# A nanobody against a Chromobacterium phage tail assembly chaperone-like protein

The target was a phage tail assembly chaperone-like domain-containing protein from Chromobacterium, possibly a single domain of it.

Target sequence: MPFYQDKSGAIHFLSDSDIDNGGEKYLPSNCTKITDAQAAAIQNPQPTSSQLAEKARLQRDNFLVATQWLVQRHRDQIEIGAATTLSADQFKELQTYRQALRDVPAQNGFPASITWPAVPACAQEVE

Starting nanobody, numbered sequentially along the chain: QVQLVETGGGLVQAGGSLRLSCVASGGSFVIITMGWFRQAPGKERDFVAGINSLSGRTYYQDSVKGRFTISRDNAKNTVYLQMNSLKPEDTAVYYCKARAVRRDTPSGRYDVWGRGTLVTVSS

Predicted structure:
């Protein structure tokens, strides 16, 4: 099924029946026939650098939100003198992970190429 | 408050397959984990499979390893359980569970359960 792009960039579609009935005559002037792949690319453009950065920051923020309770629990336990659920080494690993998340926008290649920090074991519970 | 809705349960012959889905919706939240539990009549609710939302790491009860596969679509807040090679002993109500954090008060986590979907495996 052919697609056409007009001078303004708008996409037009003609069915096989439309073509058989001379429907091409009714297209705007200077239409260019385009492939299905070309039409899909126009209707679904690649994300801009700004859109990629926004998506990446949302993902980073989701990771920070998802791990904040571990930080708060550890600090609350220390404050009341309770035994901590995370060891000092585990807590350091957690905070190192969270700092690497904050530093994601500073990576070379951001936002097109991102290296997400590895999730520490203490943040990988299932149930 | 987040809500979980399970679909995909039903009646299937032994050796058959089913795919369960669970969609999380409602409010502003971040999912930490999602998973499946099951409860056969007269038994306690048992863990079946889980996935960590951050890492994608998966976990399975020994009796379902190699037969069941959990997966997630993060964009849709949906978890799937592909159940292959079903046995009569897999007959149960299957419950979706999520552990989440509220975006506005992320200092605590909470659990939420779905209402369940019945899976019946006939011999």
């Amino acid at each position: 099924m052919p697609f056409y792009q007009d001078k303004s960039g708008a996409i037009h579609f003609l069915s096989d029946s439309d073509i058989d009935n001379g429907g091409e005559k009714y297209l705007p002037s200077n239409c260019t026939k385009i492939t299905d792949a070309q039409a899909a690319a126009i209707q679904n453009p690649q994300p801009t650098s700004s859109q990629l950065a926004e998506k990446a920051r949302l993902q980073r923020d989701n990771f920070l939100v998802a791990t904040q309770w571990l930080v708060q629990r550890h600090r609350d336990q220390i404050e009341i003198g309770a035994a901590t659920t995370l060891s000092a080494d585990q807590f350091k690993e957690l905070q190192t992970y969270r700092q690497a998340l904050r530093d994601v926008p500073a990576q070379n290649g951001f936002p097109a190429s991102i290296t997400w920090p590895a999730v520490p074991a203490c943040a990988q519970e299932v149930e | 408050q987040v809500q979980l809705v399970e679909t995909g349960g039903g009646l299937v012959q032994a050796g058959g397959s089913l795919r369960l889905s669970c969609v999380a919706s409602g409010g502003s939240f971040v999912i930490i984990t999602m998973g499946w539990f099951r409860q056969a009549p007269g038994k306690e609710r048992d863990f079946v499979a889980g996935i960590n939302s951050l890492s994608g790491r998966t976990y399975y009860q020994d009796s379902v390893k190699g037969r069941f596969t959990i997966s997630r679509d993060n964009a849709k807040n949906t978890v799937y359980l592909q159940m292959n090679s079903l046995k009569p002993e897999d007959t149960a109500v299957y419950y979706c569970k999520a552990r989440a954090v509220r975006r506005d008060t992320p200092s605590g986590r909470y659990d939420v359960w779905g209402r369940g979907t019945l899976v019946t495996v006939s011999s």

All structures and effects on binding described here were predicted from computer models rather than measured.

## The target's C-terminal loop

The first variant was Thr33Gly, in CDR1, where the threonine rested against the target's Val126. It was predicted to be deleterious. Glycine made no stable contact, and although the binder's Asn52 gained a hydrogen bond to the target's Gln124 backbone, its Arg99 lost one to the Glu127 backbone. The threonine probably helped seat this loop.

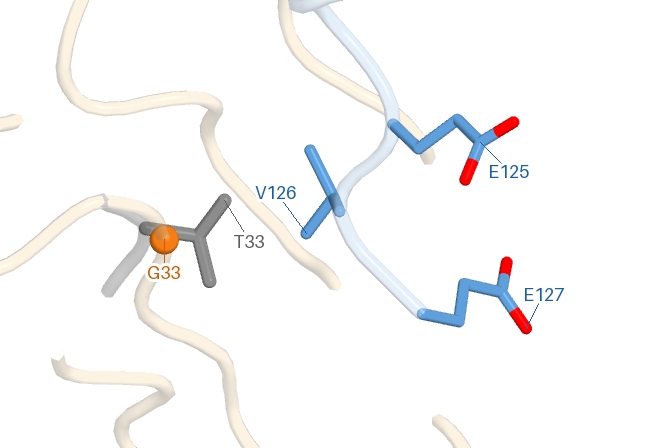
Thr33Gly near target Glu125, Val126 and Glu127, with the old side chain gray, the new one orange and target residues blue. These views use one predicted model apiece and draw its polar contacts as dashes; the discussion ignores those that don't recur across predictions.

Next came Gly50Asp + Ser55Asn + Ser107Arg. In CDR2, Gly50 grazed the target's Val126, while Ser55 lay against Val119 and hydrogen-bonded to Gln124; in CDR3, Ser107 touched the target's Gln72. The combination was predicted to be strongly deleterious. No reliable binding geometry emerged, and the blame could not be divided.

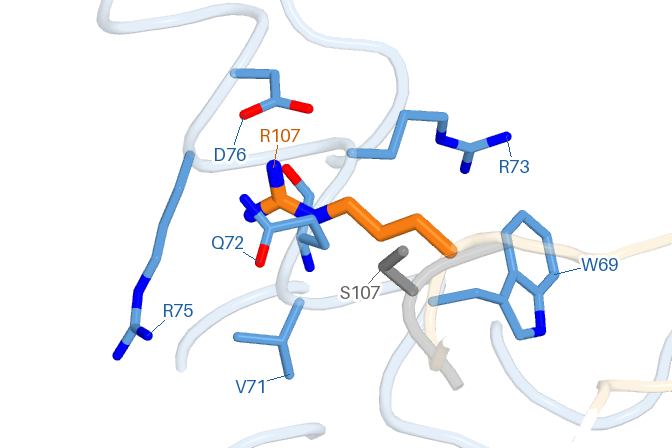
Ser107Arg overlaid on the parent's pose, near target Trp69, Gln72, Arg73 and Arg75.

Ser55Gly changed only the serine beside the target's Val119 and Gln124. The predicted effect was strongly deleterious. The model could not place this nanobody with confidence, suggesting that the small hydroxyl side chain anchored CDR2, or that glycine left the loop too flexible.

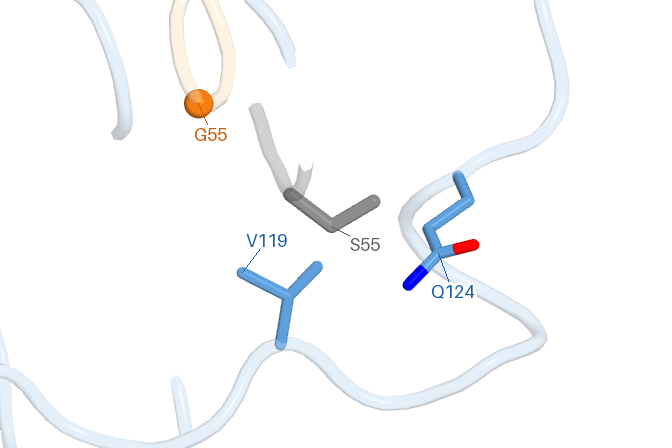
Ser55Gly beside target Val119 and Gln124.

## Between Trp69 and the target's tail

Arg109Phe replaced a CDR3 arginine that lay against the target's Trp69 and formed a salt bridge with Glu125, close to the like-charged Arg73. This was predicted to be strongly deleterious. The complex had no dependable arrangement; losing the salt bridge may have contributed in this background.

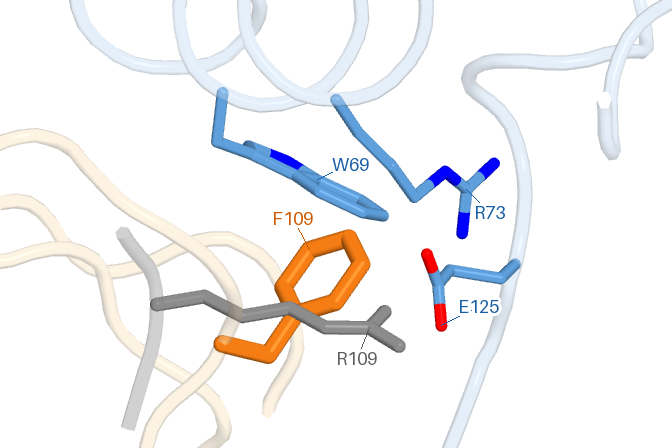
Arg109Phe overlaid on the parent's pose, with target Trp69, Arg73 and Glu125.

Arg109Asp reversed the charge of the same residue, between the target's Arg73 and Glu125. It too was predicted to be strongly deleterious, again without a trustworthy pose. A short acidic side chain would plausibly cover little of Trp69 and repel Glu125.

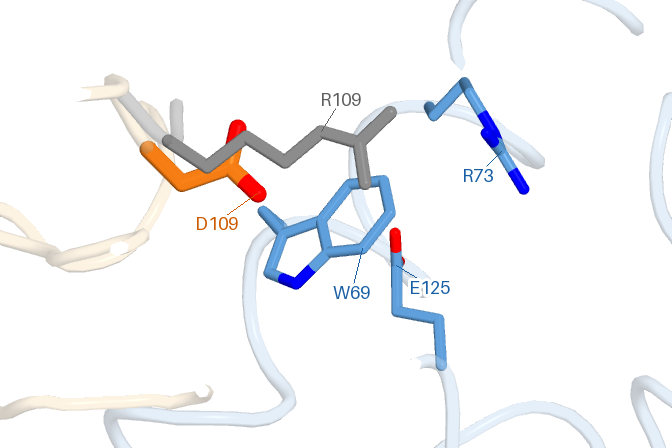
Arg109Asp overlaid on the parent's pose, with target Trp69, Arg73 and Glu125.

In Gly50Phe + Asn52Gln + Gly108Val, the glycines had only brushed the target's Val126 and Trp69, respectively, whereas Asn52 hydrogen-bonded to the backbone of Ala123 and Glu125. The variant was predicted to be deleterious. Neither larger hydrophobic residue found a lasting contact, and glutamine bonded to the Gln124 backbone instead. Its extra length may have spoiled the fit, though it was not tested alone.

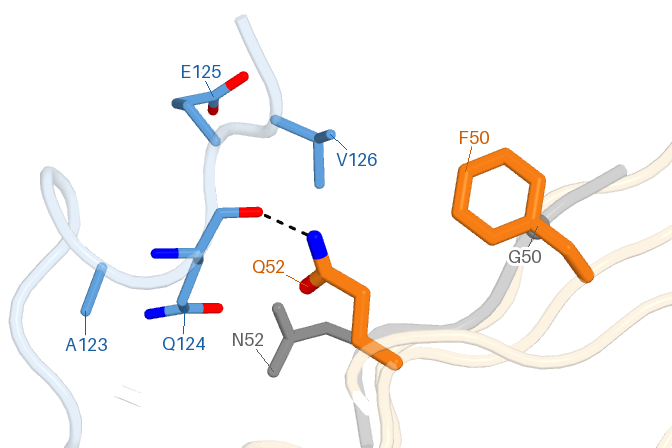
Asn52Gln and Gly50Phe along target Ala123, Gln124, Glu125 and Val126.

Asn52Leu exchanged that asparagine, with its bonds to the target's Ala123 and Glu125, for a nonpolar residue of similar size. The prediction was strongly deleterious. Leucine still touched Gln124 but could not hydrogen-bond, and the binder's Ser55 lost its packing there. An exposed stretch of backbone apparently needed a precisely placed polar partner.

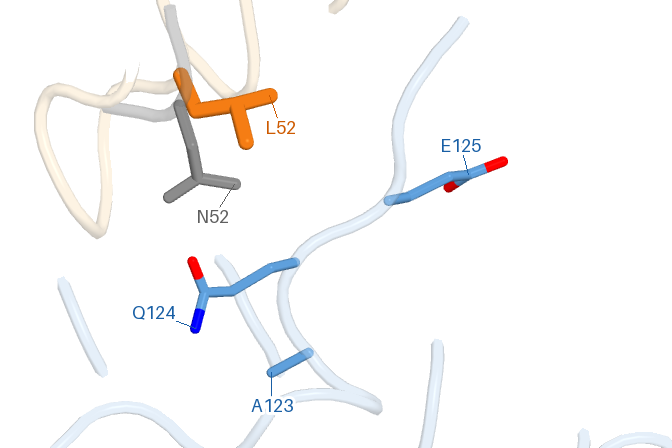
Asn52Leu beside target Ala123, Gln124 and Glu125.

Gly108Glu put an acidic side chain on a CDR3 position that only skimmed the target's Trp69. It was predicted to be beneficial and was carried into the parent sequence. Glutamate also made little contact, but the binder's Pro106 now reached the target's Val65. A shift in the loop is possible, though the contacts offered no clear explanation.

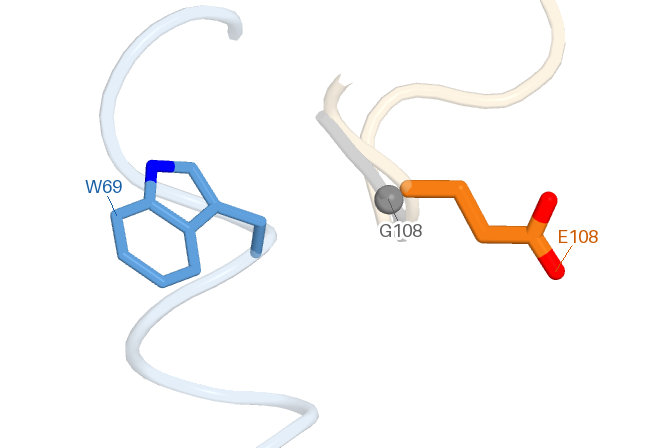
Gly108Glu near target Trp69.

## The helical face and its rim

Leu54His altered a CDR2 leucine nestled among the target's Phe63, Ala66 and Val119. This replacement was predicted to be strongly deleterious. Histidine kept Phe63 and Ala66 but lost Val119, and the binder's Ile32 lost touch with Ala66. A flat, polar ring probably suited this hydrophobic patch less well than branched leucine.

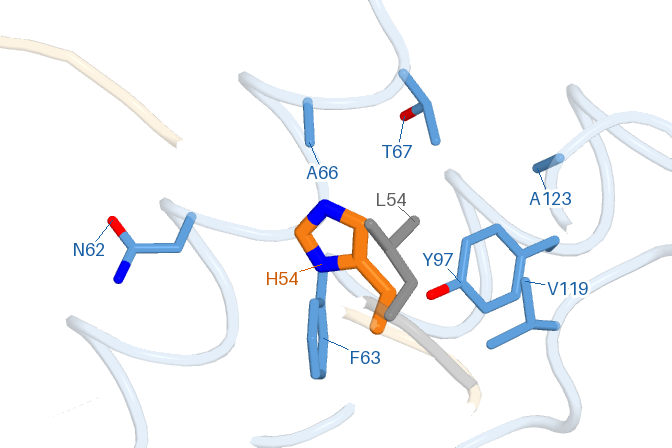
Leu54His among target residues including Phe63, Ala66 and Val119.

Arg109Thr returned to the arginine that touched the target's Trp69 and paired with Glu125. The change was predicted to be deleterious. Threonine kept the Trp69 contact without the salt bridge. Elsewhere, the binder's Arg57 let go of the target's Gln124 and Val126, and a new salt bridge from its Lys97 to the target's Glu127 evidently did not compensate.

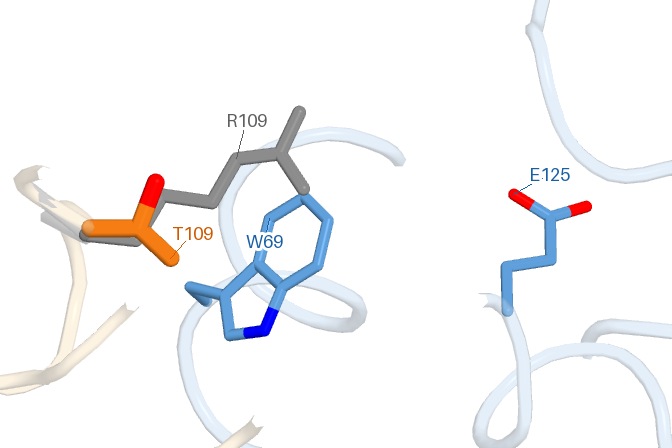
Arg109Thr with target Trp69 and Glu125.

Ile32Tyr enlarged a CDR1 residue that sat against the target's Ala66 and Trp69. It was predicted to be beneficial, and it joined Glu108 in the parent sequence. Tyrosine kept Trp69, reached Leu70, Ala123 and Glu125, and hydrogen-bonded to Glu125, while the binder's Val101 took over at Ala66. The gain likely came from spanning helix and tail with a ring for packing and a hydroxyl for bonding.

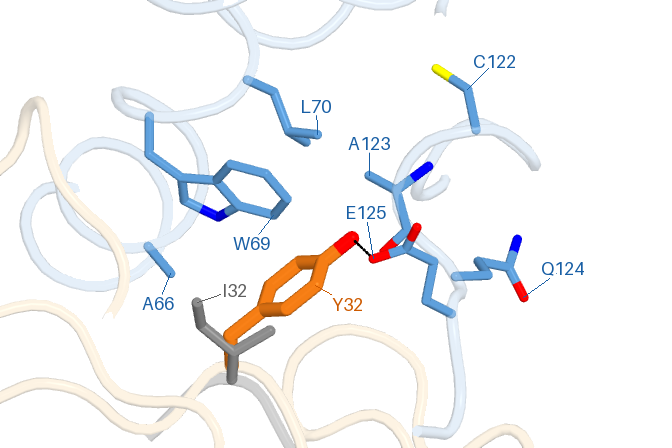
Ile32Tyr with target residues including Trp69, Leu70, Ala123 and Glu125.

Asn52Val + Ser55Trp + Tyr59Val reworked CDR2, where the original residues held the target's Ala123 and Glu125 backbone, Val119 and Gln124, and Val126, respectively. Together they were predicted to be strongly deleterious. Tryptophan reached the target's Phe63 and Thr67 and bonded to Tyr97, but the hydrogen bonds from binder positions 52 and 55 to the tail vanished, and Tyr32 lost part of its grip. The new packing seemingly could not replace those interactions.

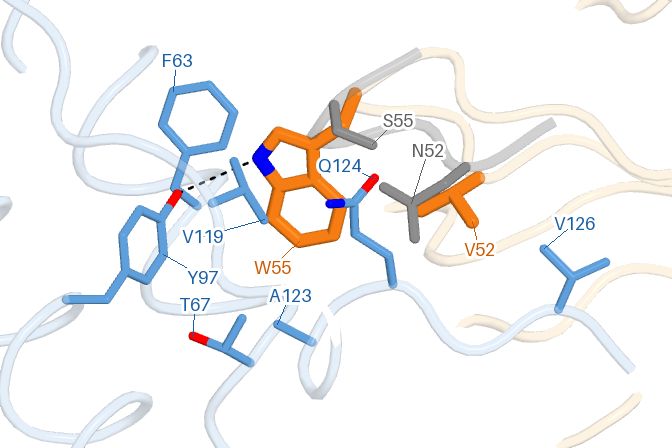
Ser55Trp and Asn52Val with target residues including Phe63, Tyr97, Val119 and Gln124.

Arg109Trp replaced an arginine whose only steady contact in this parent sequence was the target's Trp69. It was predicted to be strongly deleterious. No convincing pose was found, so the contacts could not reveal why.

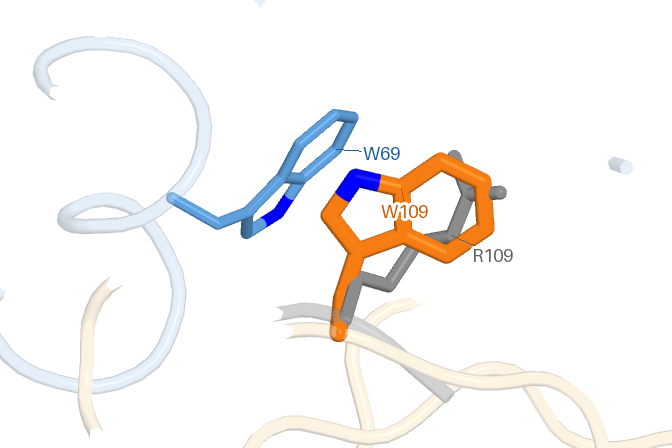
Arg109Trp overlaid on the parent's pose, beside target Trp69.

Tyr32His + Asn52Lys + Thr58Phe changed the tyrosine spanning the target's Trp69 and Glu125, the asparagine holding the tail's backbone, and a CDR2 threonine at the fringe of Val126. The predicted outcome was strongly deleterious, with the binding mode left uncertain. Disturbing both partners of Glu125 at once was a plausible cause, though no single replacement could be blamed.

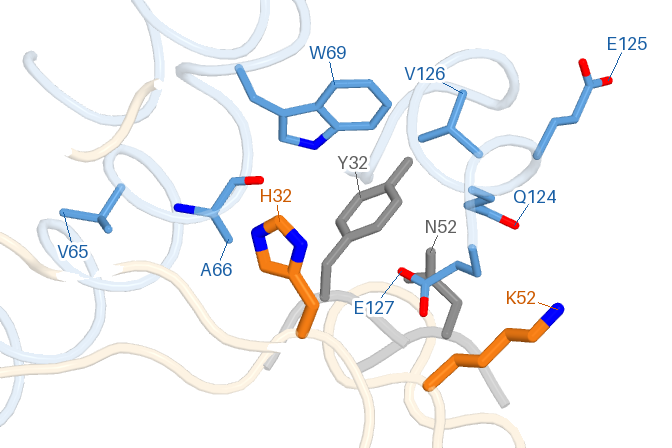
Tyr32His and Asn52Lys near target Trp69, Gln124 and Glu125.

In Tyr32Phe + Ile51Met + Val101Ser, Tyr32 had bonded to the target's Glu125, Ile51 had grazed Val126, and CDR3's Val101 had covered Val65, Ala66 and Trp69. The set was predicted to be strongly deleterious. Phenylalanine touched only Ala66 and Trp69, methionine stayed peripheral, and serine made no stable contact. The binder's Pro106 also lost its backbone bond to Trp69. Both the missing tyrosine hydroxyl and the lost valine packing may have mattered.

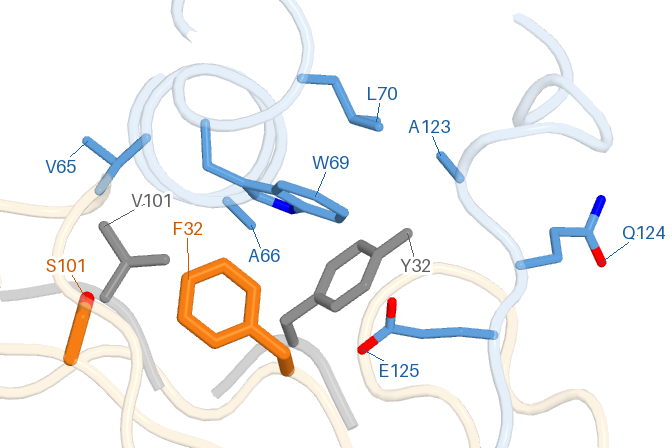
Tyr32Phe and Val101Ser with target residues including Val65, Ala66, Trp69 and Glu125.

## CDR3 beside Gln68 and Gln72

Ser107Ile made the serine against the target's Gln72 larger and hydrophobic. This was predicted to be deleterious. Isoleucine still touched Gln72, while the binder's Tyr32 traded the target's Leu70 for Ala66. A nonpolar side chain presumably had little to offer this polar surface.

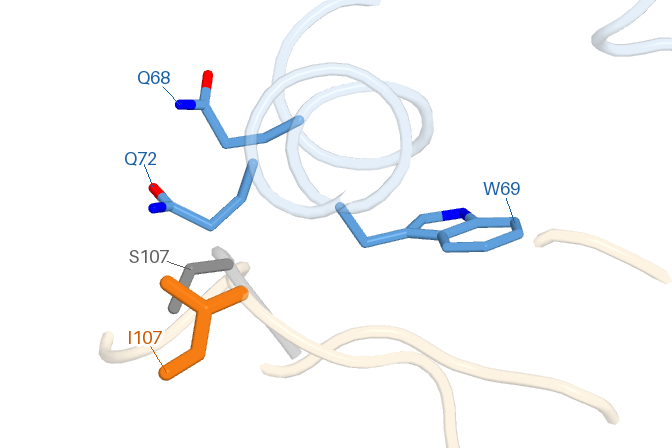
Ser107Ile with target Gln68, Trp69 and Gln72.

Tyr59Glu + Ser107Asn + Arg109Trp changed residues that lay against the target's Val126, Gln72 and Trp69, respectively. The combination was predicted to be beneficial and was kept. All retained those contacts, and asparagine added hydrogen bonds to Gln68 and Gln72, although the binder's Val101 lost the target's Ala66. Pairing amide with amide is an attractive explanation, but no variant isolated it. Arg109Trp alone had been strongly deleterious in prediction, so its effect apparently depended on its companions.

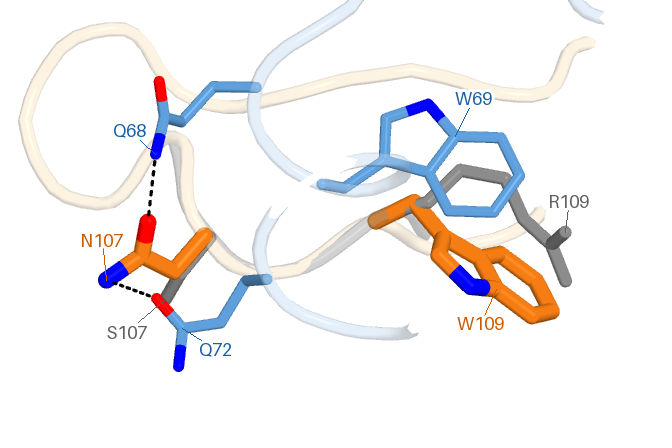
Ser107Asn and Arg109Trp with target Gln68, Trp69 and Gln72.

## What the target wants

The best design carried Ile32Tyr + Tyr59Glu + Ser107Asn + Gly108Glu + Arg109Trp. It had a confidently modelled interface and was predicted to be a large improvement on the starting nanobody.

Final sequence: QVQLVETGGGLVQAGGSLRLSCVASGGSFVIYTMGWFRQAPGKERDFVAGINSLSGRTEYQDSVKGRFTISRDNAKNTVYLQMNSLKPEDTAVYYCKARAVRRDTPNEWYDVWGRGTLVTVSS

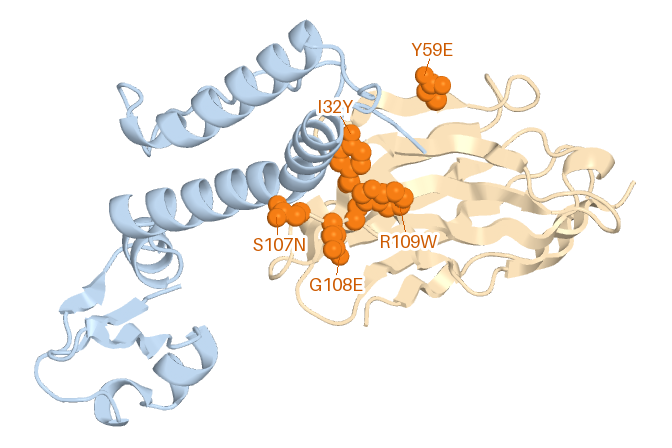
The final complex, with the target pale blue, the binder pale orange and side chains that differ from the start as orange spheres.

The predictions favored a binder that held both the helical face around Trp69 and the C-terminal tail, with tyrosine at binder position 32 linking them. Along the tail, they favored short polar side chains: Asn52 for the target's Ala123 and Glu125 backbone, Ser55 for Gln124, and Thr33 against Val126. On the helix, they favored aliphatic packing, with the binder's Leu54 at Phe63 and Ala66, and probably Val101 at Val65 and Trp69.

In CDR3, the models preferred glutamate to glycine at 108 and, less certainly, a polar amide at 107 facing the target's glutamines. They argued against glycine at 33 or 55, histidine at 54, isoleucine at 107, and giving up the hydrogen bonds at 52. Every lone replacement of Arg109 was predicted to be deleterious, and tryptophan was favored there only alongside Glu59 and Asn107.